# Side-chain preferences at an antibody interface with ribosomal protein uL18

An exposed β-sheet poses a mixed chemical problem: a binder must cover its nonpolar side chains while compensating the polar groups it removes from water. The site considered here, on large ribosomal subunit protein uL18 from Nitratidesulfovibrio vulgaris, also has flanking helices rich in lysine and arginine. All structures and outcomes below are computed rather than measured, so every statement about binding is a prediction.

Target sequence: MTMTKNDARKRRKVRIRKKIAGSTERPRLVVYRSNLHVYAQIVDDATGATLVATSTLAIGKAQAGAHCNKAGAELVGKEIARLAGEKSIKRVVFDRNGYLYHGRIKAVADGAREGGLEF

Starting antibody Fv: VH: QVQLQQSGPRLVRPSQTLSLTCAISGDSGYRFFGTSSWIRQSPSRGLEWLGRTQPIFPGGNKYAVSVESRITVNPDTSRNQFTLQLNSVTPEDTALYYCARRVLKPVTPETSEYWGQGTLVTVSS VL: QSALTQPASVSGSPGQSITISCTGTSSDIGRYNYVHWYQQHPDKAPKVLLYEVSKRASGVSSRFSGSKSGNTASLTISGLQAEDQADYHCQSAASNGEWVFGGGTKLTVL

A model of the two together, with the target as the first chain:
Amino acid sequence: MTMTKNDARKRRKVRIRKKIAGSTERPRLVVYRSNLHVYAQIVDDATGATLVATSTLAIGKAQAGAHCNKAGAELVGKEIARLAGEKSIKRVVFDRNGYLYHGRIKAVADGAREGGLEF
Amino acid sequence: QVQLQQSGPRLVRPSQTLSLTCAISGDSGYRFFGTSSWIRQSPSRGLEWLGRTQPIFPGGNKYAVSVESRITVNPDTSRNQFTLQLNSVTPEDTALYYCARRVLKPVTPETSEYWGQGTLVTVSS
Amino acid sequence: QSALTQPASVSGSPGQSITISCTGTSSDIGRYNYVHWYQQHPDKAPKVLLYEVSKRASGVSSRFSGSKSGNTASLTISGLQAEDQADYHCQSAASNGEWVFGGGTKLTVL
Repeated sequence: MTMTKNDARKRRKVRIRKKIAGSTERPRLVVYRSNLHVYAQIVDDATGATLVATSTLAIGKAQAGAHCNKAGAELVGKEIARLAGEKSIKRVVFDRNGYLYHGRIKAVADGAREGGLEF
Repeated sequence: QVQLQQSGPRLVRPSQTLSLTCAISGDSGYRFFGTSSWIRQSPSRGLEWLGRTQPIFPGGNKYAVSVESRITVNPDTSRNQFTLQLNSVTPEDTALYYCARRVLKPVTPETSEYWGQGTLVTVSS
Repeated sequence: QSALTQPASVSGSPGQSITISCTGTSSDIGRYNYVHWYQQHPDKAPKVLLYEVSKRASGVSSRFSGSKSGNTASLTISGLQAEDQADYHCQSAASNGEWVFGGGTKLTVL
């Protein structure tokens, strides 16, 4: 009977999908959080192309200290912004993927903005 | 190192549902980044993209208009696989079916693409 | 269903350069830098040669190059070799969000 946090996120995820669409000119920065890692990608919804992607897993293989916490999420944000810059992507639409905008999700957004992405 | 292995029936009767599975093996770190697709090939239509999905990221599902009323592509990230379900098949759905996956490697943004071995499916009474 | 037009066949002699065209519209090839090229030998799955117009897939010879101008993408094979004899397909994104293939080109090496 009682809705879990995951069930609530699934309902928010459905609602967000109906409202958020990226384009080639302003692609969509979307996040995912598992129990172990934080993931981010920038996708062009018009073509279905994943333009850039990173995660605490990917960063952890290259840099110590990239864990599934706020600091690791901030590194994900900075790294996705760095990768976006290499492809001349400056503006995105942020998609919190049904997660509430706080904690690790906010940390990704903060890192991405600090790295130069506008949204 | 990434390999896609297809499985499913080779003969399906008209009006039934064609179901195929594509299992992904290799570097599991890439299963969350990319796009999974089904493509079919026939002498009359050549290569025909049927649909795609991005398993854990929303907004990635899209189907070809020609089959969108009959098709479902389902990811199963827990088993590192994805499936094709095509309902109400006719002999015109006879084709060589491929799964394919485009993978974007993180940190070194290079796209790789892997195809399954192909499954010839005949739709016949 | 071929929204992208390719010549049905092309031929060339070893050592020559050949170009295969892939023509779409301002709503697909003309709008997006999302053109892929595939090589398909008989009885084998397609293998990606180029992605995003001109980027070579890993392990693909520099003899293969790609470009686009307006609504037409081009695959150029220089220094043609017998092993290049195959079918070649282009693929683009379409304005409705679908992916579409060209009709394919049979390359014969004389």

The prefixes H: and L: mark the antibody's heavy and light chains, and unprefixed residues belong to the target. Numbering is sequential along each chain. Each round modifies the best design so far, called the reference, and is compared with it.

## 1. H:P106I

H:P106I leaves predicted affinity about the same. In CDR-H3, proline rests against Ala58, whereas isoleucine meets Ala53 and Thr54, apparently trading one small patch for another. The starting design remains the reference.

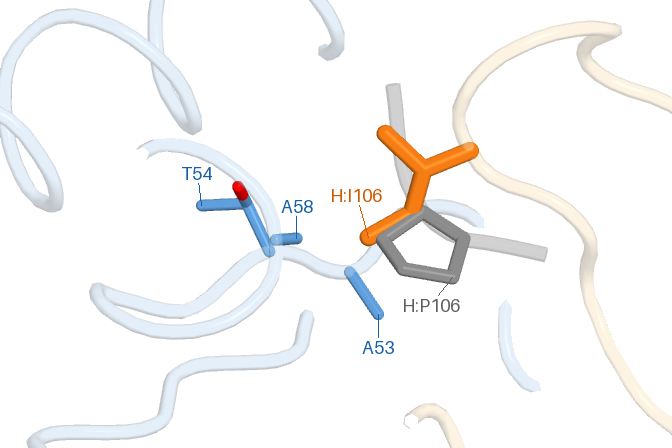
H:P106I is shown near Ala53, Thr54 and Ala58, with the old side chain gray, the new one orange and target residues blue. Each close-up shows one of several predicted models, with close polar atoms joined by dashes; a bond that most other predictions lack is treated as absent in the text.

## 2. H:P58R

H:P58R is neither favored nor disfavored by the calculation. This CDR-H2 proline contacts Arg17, Val30 and Asn97. Arginine adds a salt bridge to Asp95 and hydrogen bonds to the target backbone, but also approaches Arg28, where repulsion may cancel the benefit.

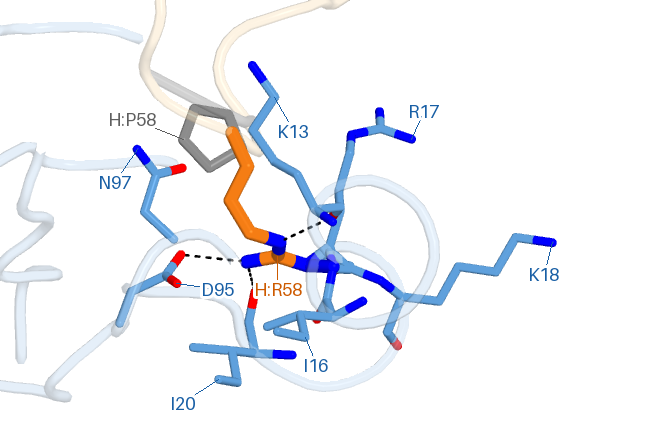
H:P58R is shown with Lys13, Arg17, Asp95 and Asn97.

## 3. H:Q54H/H:P58D/H:V107K

H:Q54H/H:P58D/H:V107K produces no clear predicted change. Histidine keeps glutamine's hydrogen bond to Thr50 and adds one to Gln41, while lysine meets Ala62 in place of Ala58. Aspartate pairs with Arg17 but gives up proline's packing against Val30 and Asn97. None is retained.

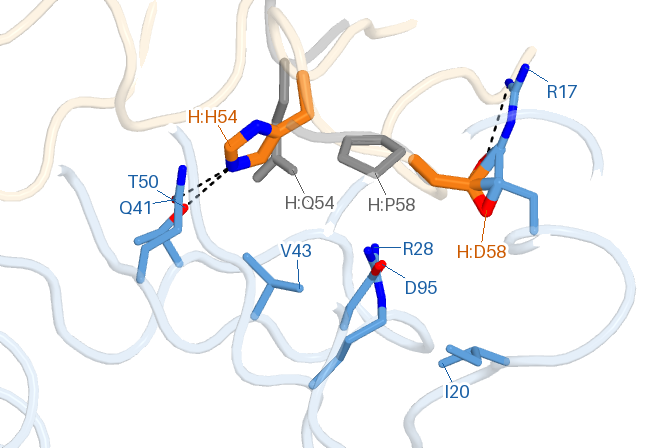
H:P58D and H:Q54H appear with Arg17, Arg28, Gln41 and Thr50.

## 4. H:G29D/H:V107G/H:P109T

The H:G29D/H:V107G/H:P109T variant is expected to be a stronger binder and becomes the reference. In CDR-H1, where glycine only grazes Leu57, aspartate lies against it and forms a salt bridge with Lys61. In CDR-H3, H:Gly107 exchanges valine's Ala58 contact for a main-chain hydrogen bond with Ala53, and H:Thr109 meets Lys87 instead of Leu83. Charge pairing and a more flexible loop could both contribute, but their effects cannot be separated.

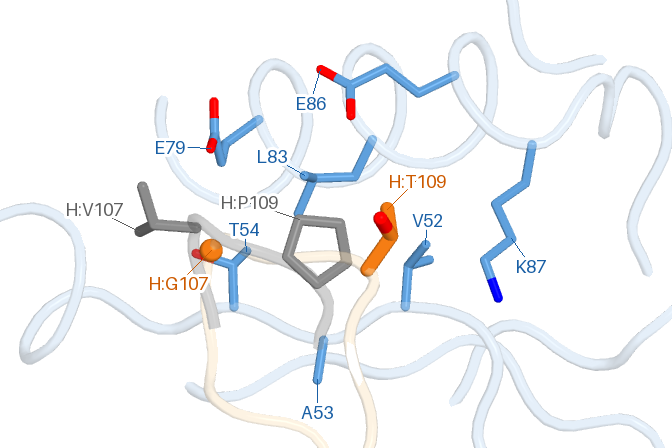
H:V107G and H:P109T appear with Ala53, Leu83 and Lys87.

## 5. H:F57Y

With H:F57Y, predicted affinity is essentially unchanged. The CDR-H2 phenylalanine covers Val30 and Gln41, while tyrosine hydrogen-bonds to Asp95 and the Arg17 backbone. Salt bridges to Lys61 and Lys87 disappear elsewhere, perhaps offsetting the new bonds.

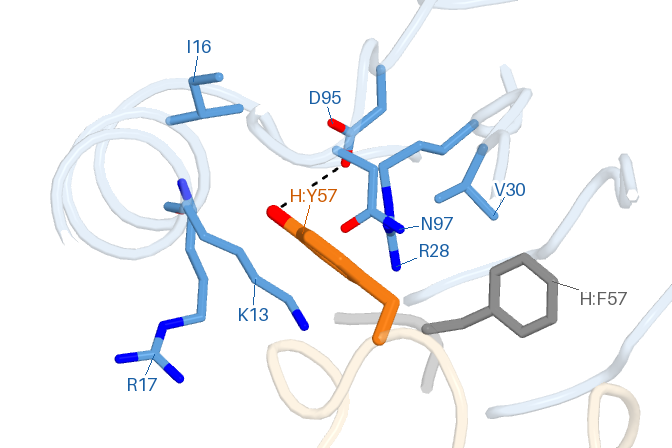
H:F57Y is shown among Arg17, Val30, Asp95 and Asn97.

## 6. H:Q54Y/H:P58Q/H:T108V

The calculation places H:Q54Y/H:P58Q/H:T108V level with the reference. Positions H:54 and H:108 have little target contact before or after. Glutamine loses proline's packing against Lys13 and Arg17, although a new bond from the H:Gly59 backbone to Arg17 may compensate.

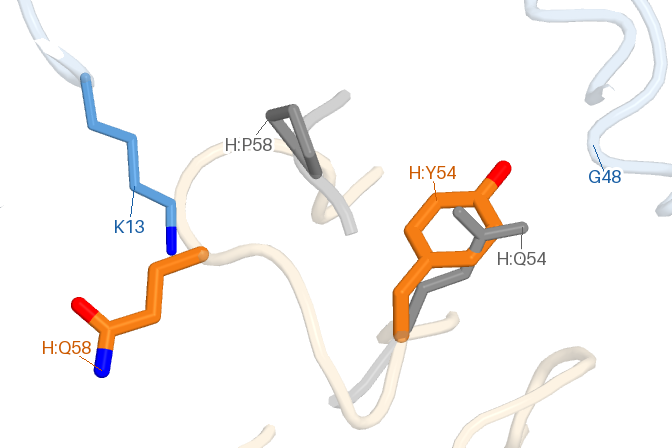
H:P58Q and H:Q54Y appear near Lys13 and Gly48, with the old binder superposed on the new pose.

## 7. H:F57N

H:F57N brings neither a predicted gain nor a loss. Asparagine replaces ring contacts at Val30 and Gln41 with a hydrogen bond to Arg28, suggesting that this partly polar patch does not require an aromatic partner.

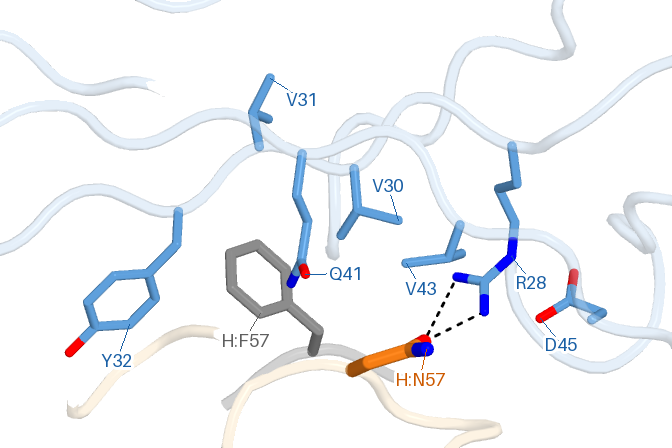
H:F57N is shown with Arg28, Val30 and Gln41.

## 8. H:Q54V/H:F57L/L:Y34E

H:Q54V/H:F57L/L:Y34E is expected to bind about as well as the reference. Valine, like the glutamine it replaces, scarcely reaches the target. Leucine preserves nonpolar contact with Val30, and glutamate in CDR-L1 lies against Thr47 and Ala49 as tyrosine does.

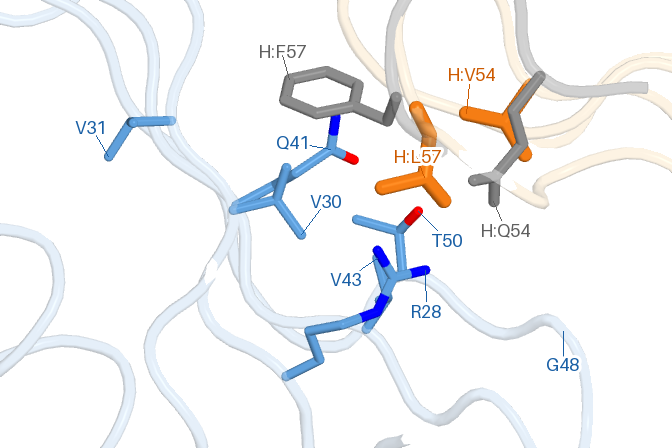
H:F57L and H:Q54V appear with Val30, Gln41 and Val43.

## 9. L:Y32L

Predicted affinity is lower with L:Y32L. The CDR-L1 tyrosine spans Ala46 and Thr47 in a target loop, whereas leucine reaches only Thr47. A broad ring probably covers this loop better than a branched chain, although heavy-chain contacts also shift.

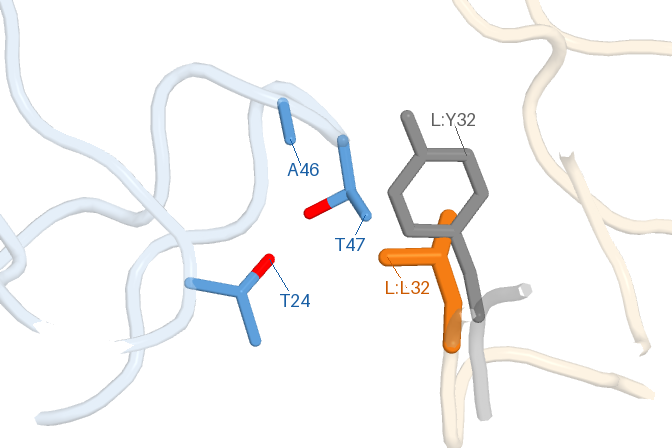
L:Y32L is shown beside Thr24, Ala46 and Thr47.

## 10. H:F33W/H:P58T/H:G59D

H:F33W/H:P58T/H:G59D makes little difference to predicted affinity. Tryptophan in CDR-H1 keeps phenylalanine's contacts with Tyr39 and Ala53 and extends to Thr54 and Ser55, but leaves Gln41. Threonine largely withdraws from Lys13 and Arg17, and the neighboring aspartate takes over, forming a salt bridge with Lys13.

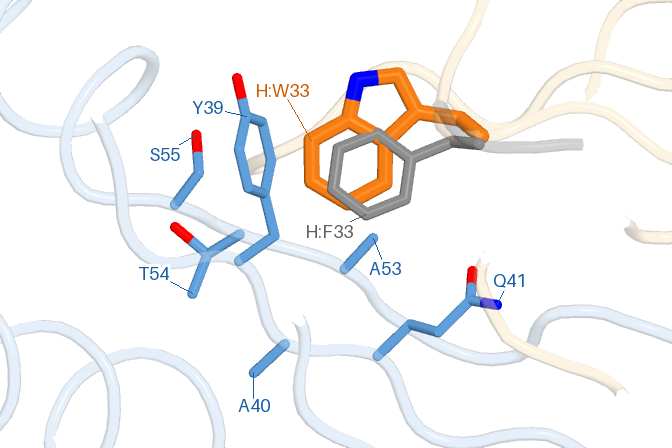
H:F33W is shown with Tyr39, Gln41, Ala53 and Ser55.

## 11. H:R52L/H:T109W/L:Y34Q

H:R52L/H:T109W/L:Y34Q is disfavored by the calculation. Position H:52 stays peripheral, and tryptophan extends threonine's Lys87 contact to Leu83 and Glu86. However, L:Gln34 lacks tyrosine's packing against Thr47 and Ala49, and L:Tyr32 loses Ala46. A looser light-chain fit may outweigh the added helix contact, though no single replacement can be blamed.

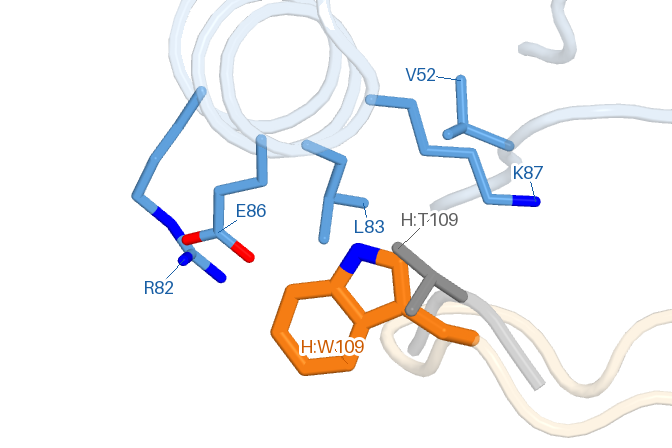
H:T109W is shown against Leu83, Glu86 and Lys87.

## 12. H:T35K

H:T35K gives a predicted gain and succeeds the round 4 design as the reference. Threonine in CDR-H1 only brushes Gly48, whereas lysine hydrogen-bonds to both the Gly48 backbone and Thr50. Threonine bonds to Gly48 in several earlier variants without a predicted benefit, so the advantage plausibly comes from a donor long enough to engage both partners.

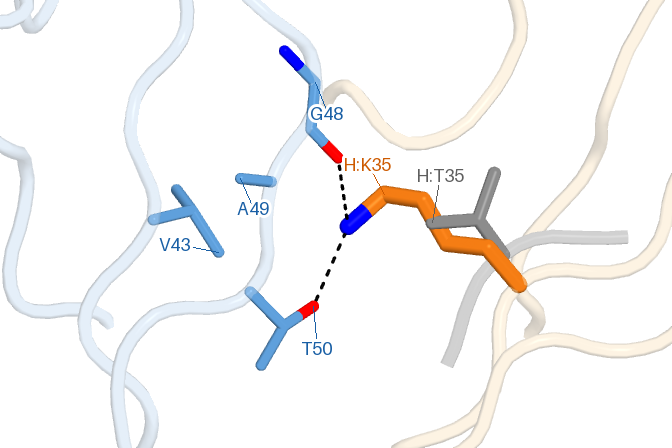
H:T35K is shown with Gly48, Ala49 and Thr50.

## 13. H:K35Q

Predicted affinity holds steady with H:K35Q. Glutamine reproduces lysine's bonds to Gly48 and Thr50, which suggests that reach and hydrogen bonding matter more than positive charge. Lysine stays in the reference.

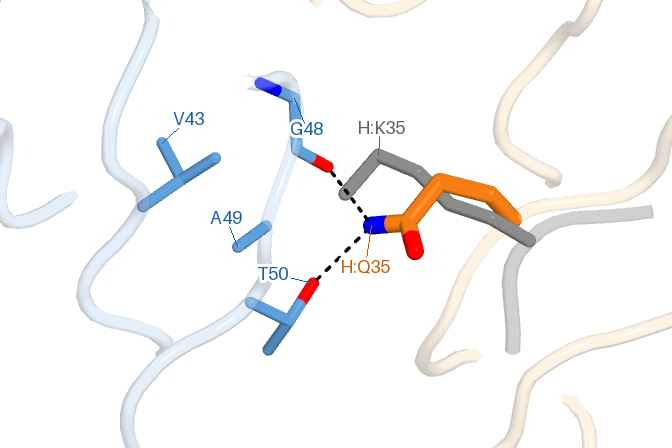
H:K35Q is shown with Val43, Gly48 and Thr50.

## 14. H:P106I

On the current reference, H:P106I is slightly favored by the calculation and is carried forward. Proline now makes only glancing contacts, while isoleucine settles against Ala58, although the bond between H:Gly107 and Ala53 is lost. The contrast with round 1 may reflect the intervening replacements in CDR-H3.

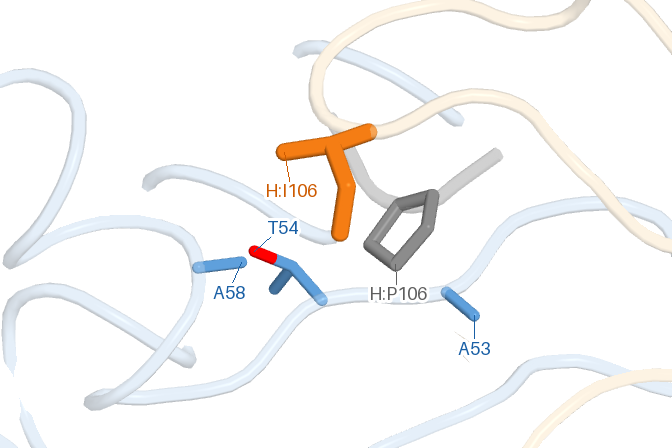
H:P106I is shown beside Ala53, Thr54 and Ala58.

## 15. H:K35V

The H:K35V variant is expected to be a weaker binder. Valine's short, nonpolar side chain cannot form lysine's bonds to Gly48 and Thr50, supporting the inference that this position benefits from a long donor.

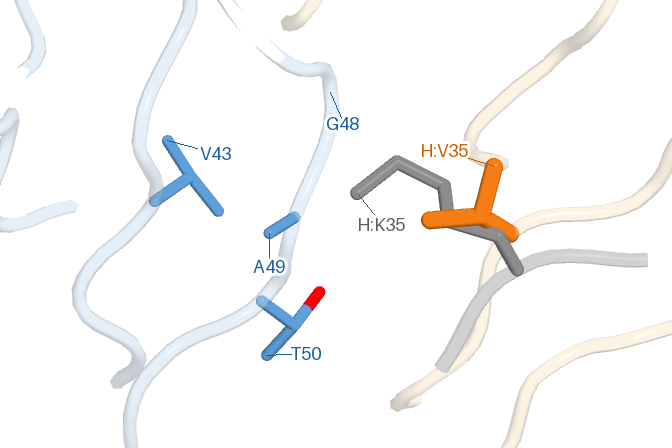
H:K35V is shown near Gly48 and Thr50.

## 16. H:Q54S

H:Q54S is neutral in the calculation and is not retained. Serine loses glutamine's hydrogen bond to Gln41 and finds no lasting partner on the target, so that bond appears dispensable.

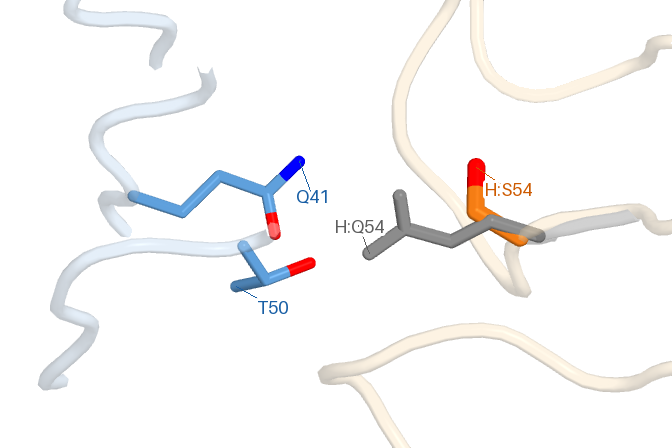
H:Q54S is shown with Gln41 and Thr50.

## 17. H:P58Q

H:P58Q results in a predicted loss. Proline fits against Arg17, Val30 and Asn97 while its backbone bonds to Arg28. Glutamine instead engages Gln41 in a shifted pose, where H:Phe32 loses Tyr39 and H:Phe33 loses Thr54 and Ser55. Proline's rigidity may help seat this reference, but the effect seems to depend on context, since round 6 includes the same replacement without a net penalty.

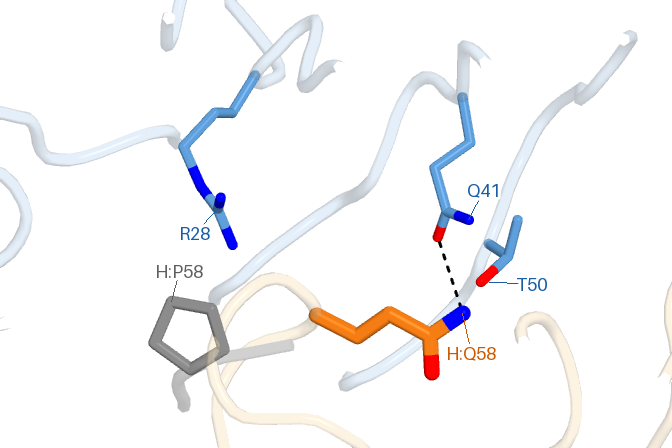
H:P58Q appears with Arg28, Gln41 and Thr50, with the old binder superposed on the new pose.

## The resulting design and the preferences of the site

The best design is that of round 14, which carries H:G29D/H:T35K/H:P106I/H:V107G/H:P109T. Its predicted affinity is far higher than that of the start, and its interface is modeled with confidence.

Final sequence: VH: QVQLQQSGPRLVRPSQTLSLTCAISGDSDYRFFGKSSWIRQSPSRGLEWLGRTQPIFPGGNKYAVSVESRITVNPDTSRNQFTLQLNSVTPEDTALYYCARRVLKIGTTETSEYWGQGTLVTVSS VL: QSALTQPASVSGSPGQSITISCTGTSSDIGRYNYVHWYQQHPDKAPKVLLYEVSKRASGVSSRFSGSKSGNTASLTISGLQAEDQADYHCQSAASNGEWVFGGGTKLTVL

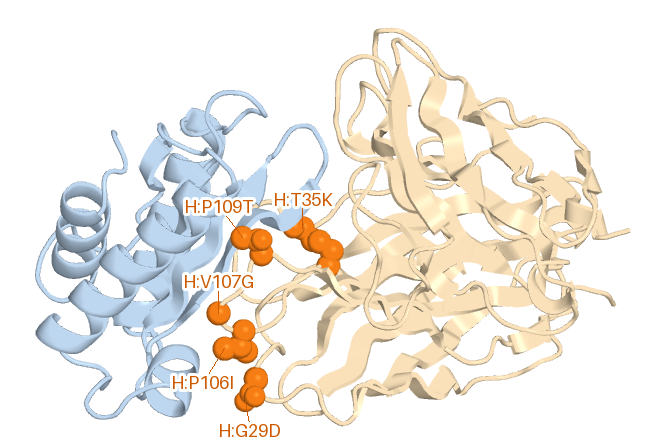
The final complex is shown with the target pale blue, the binder pale orange and side chains that differ from the start as orange spheres.

The predictions favor a long hydrogen-bond donor at H:35, either lysine or glutamine, that reaches the Gly48 backbone and Thr50. They also favor tyrosine over leucine at L:32, covering Ala46 and Thr47. Around these positions, H:Phe32, H:Phe33, H:Phe57 and H:Leu104 cover the sheet, and L:Tyr34 and L:Trp99 meet Thr47, although contact alone does not show that each is required.

Aspartate at H:29 facing Lys61, glycine at H:107 and threonine at H:109 are favored as a group, with isoleucine at H:106 adding a little in that setting. Positions H:54 and H:57 tolerate varied chemistry, while proline remains the safest choice at H:58.

The calculations argue against a short nonpolar residue at H:35, glutamine at H:58 in the final design, and reduced light-chain coverage around Thr47. Extra polar bonds around Lys13, Arg17 and Asp95 bring no net predicted gain in the variants examined.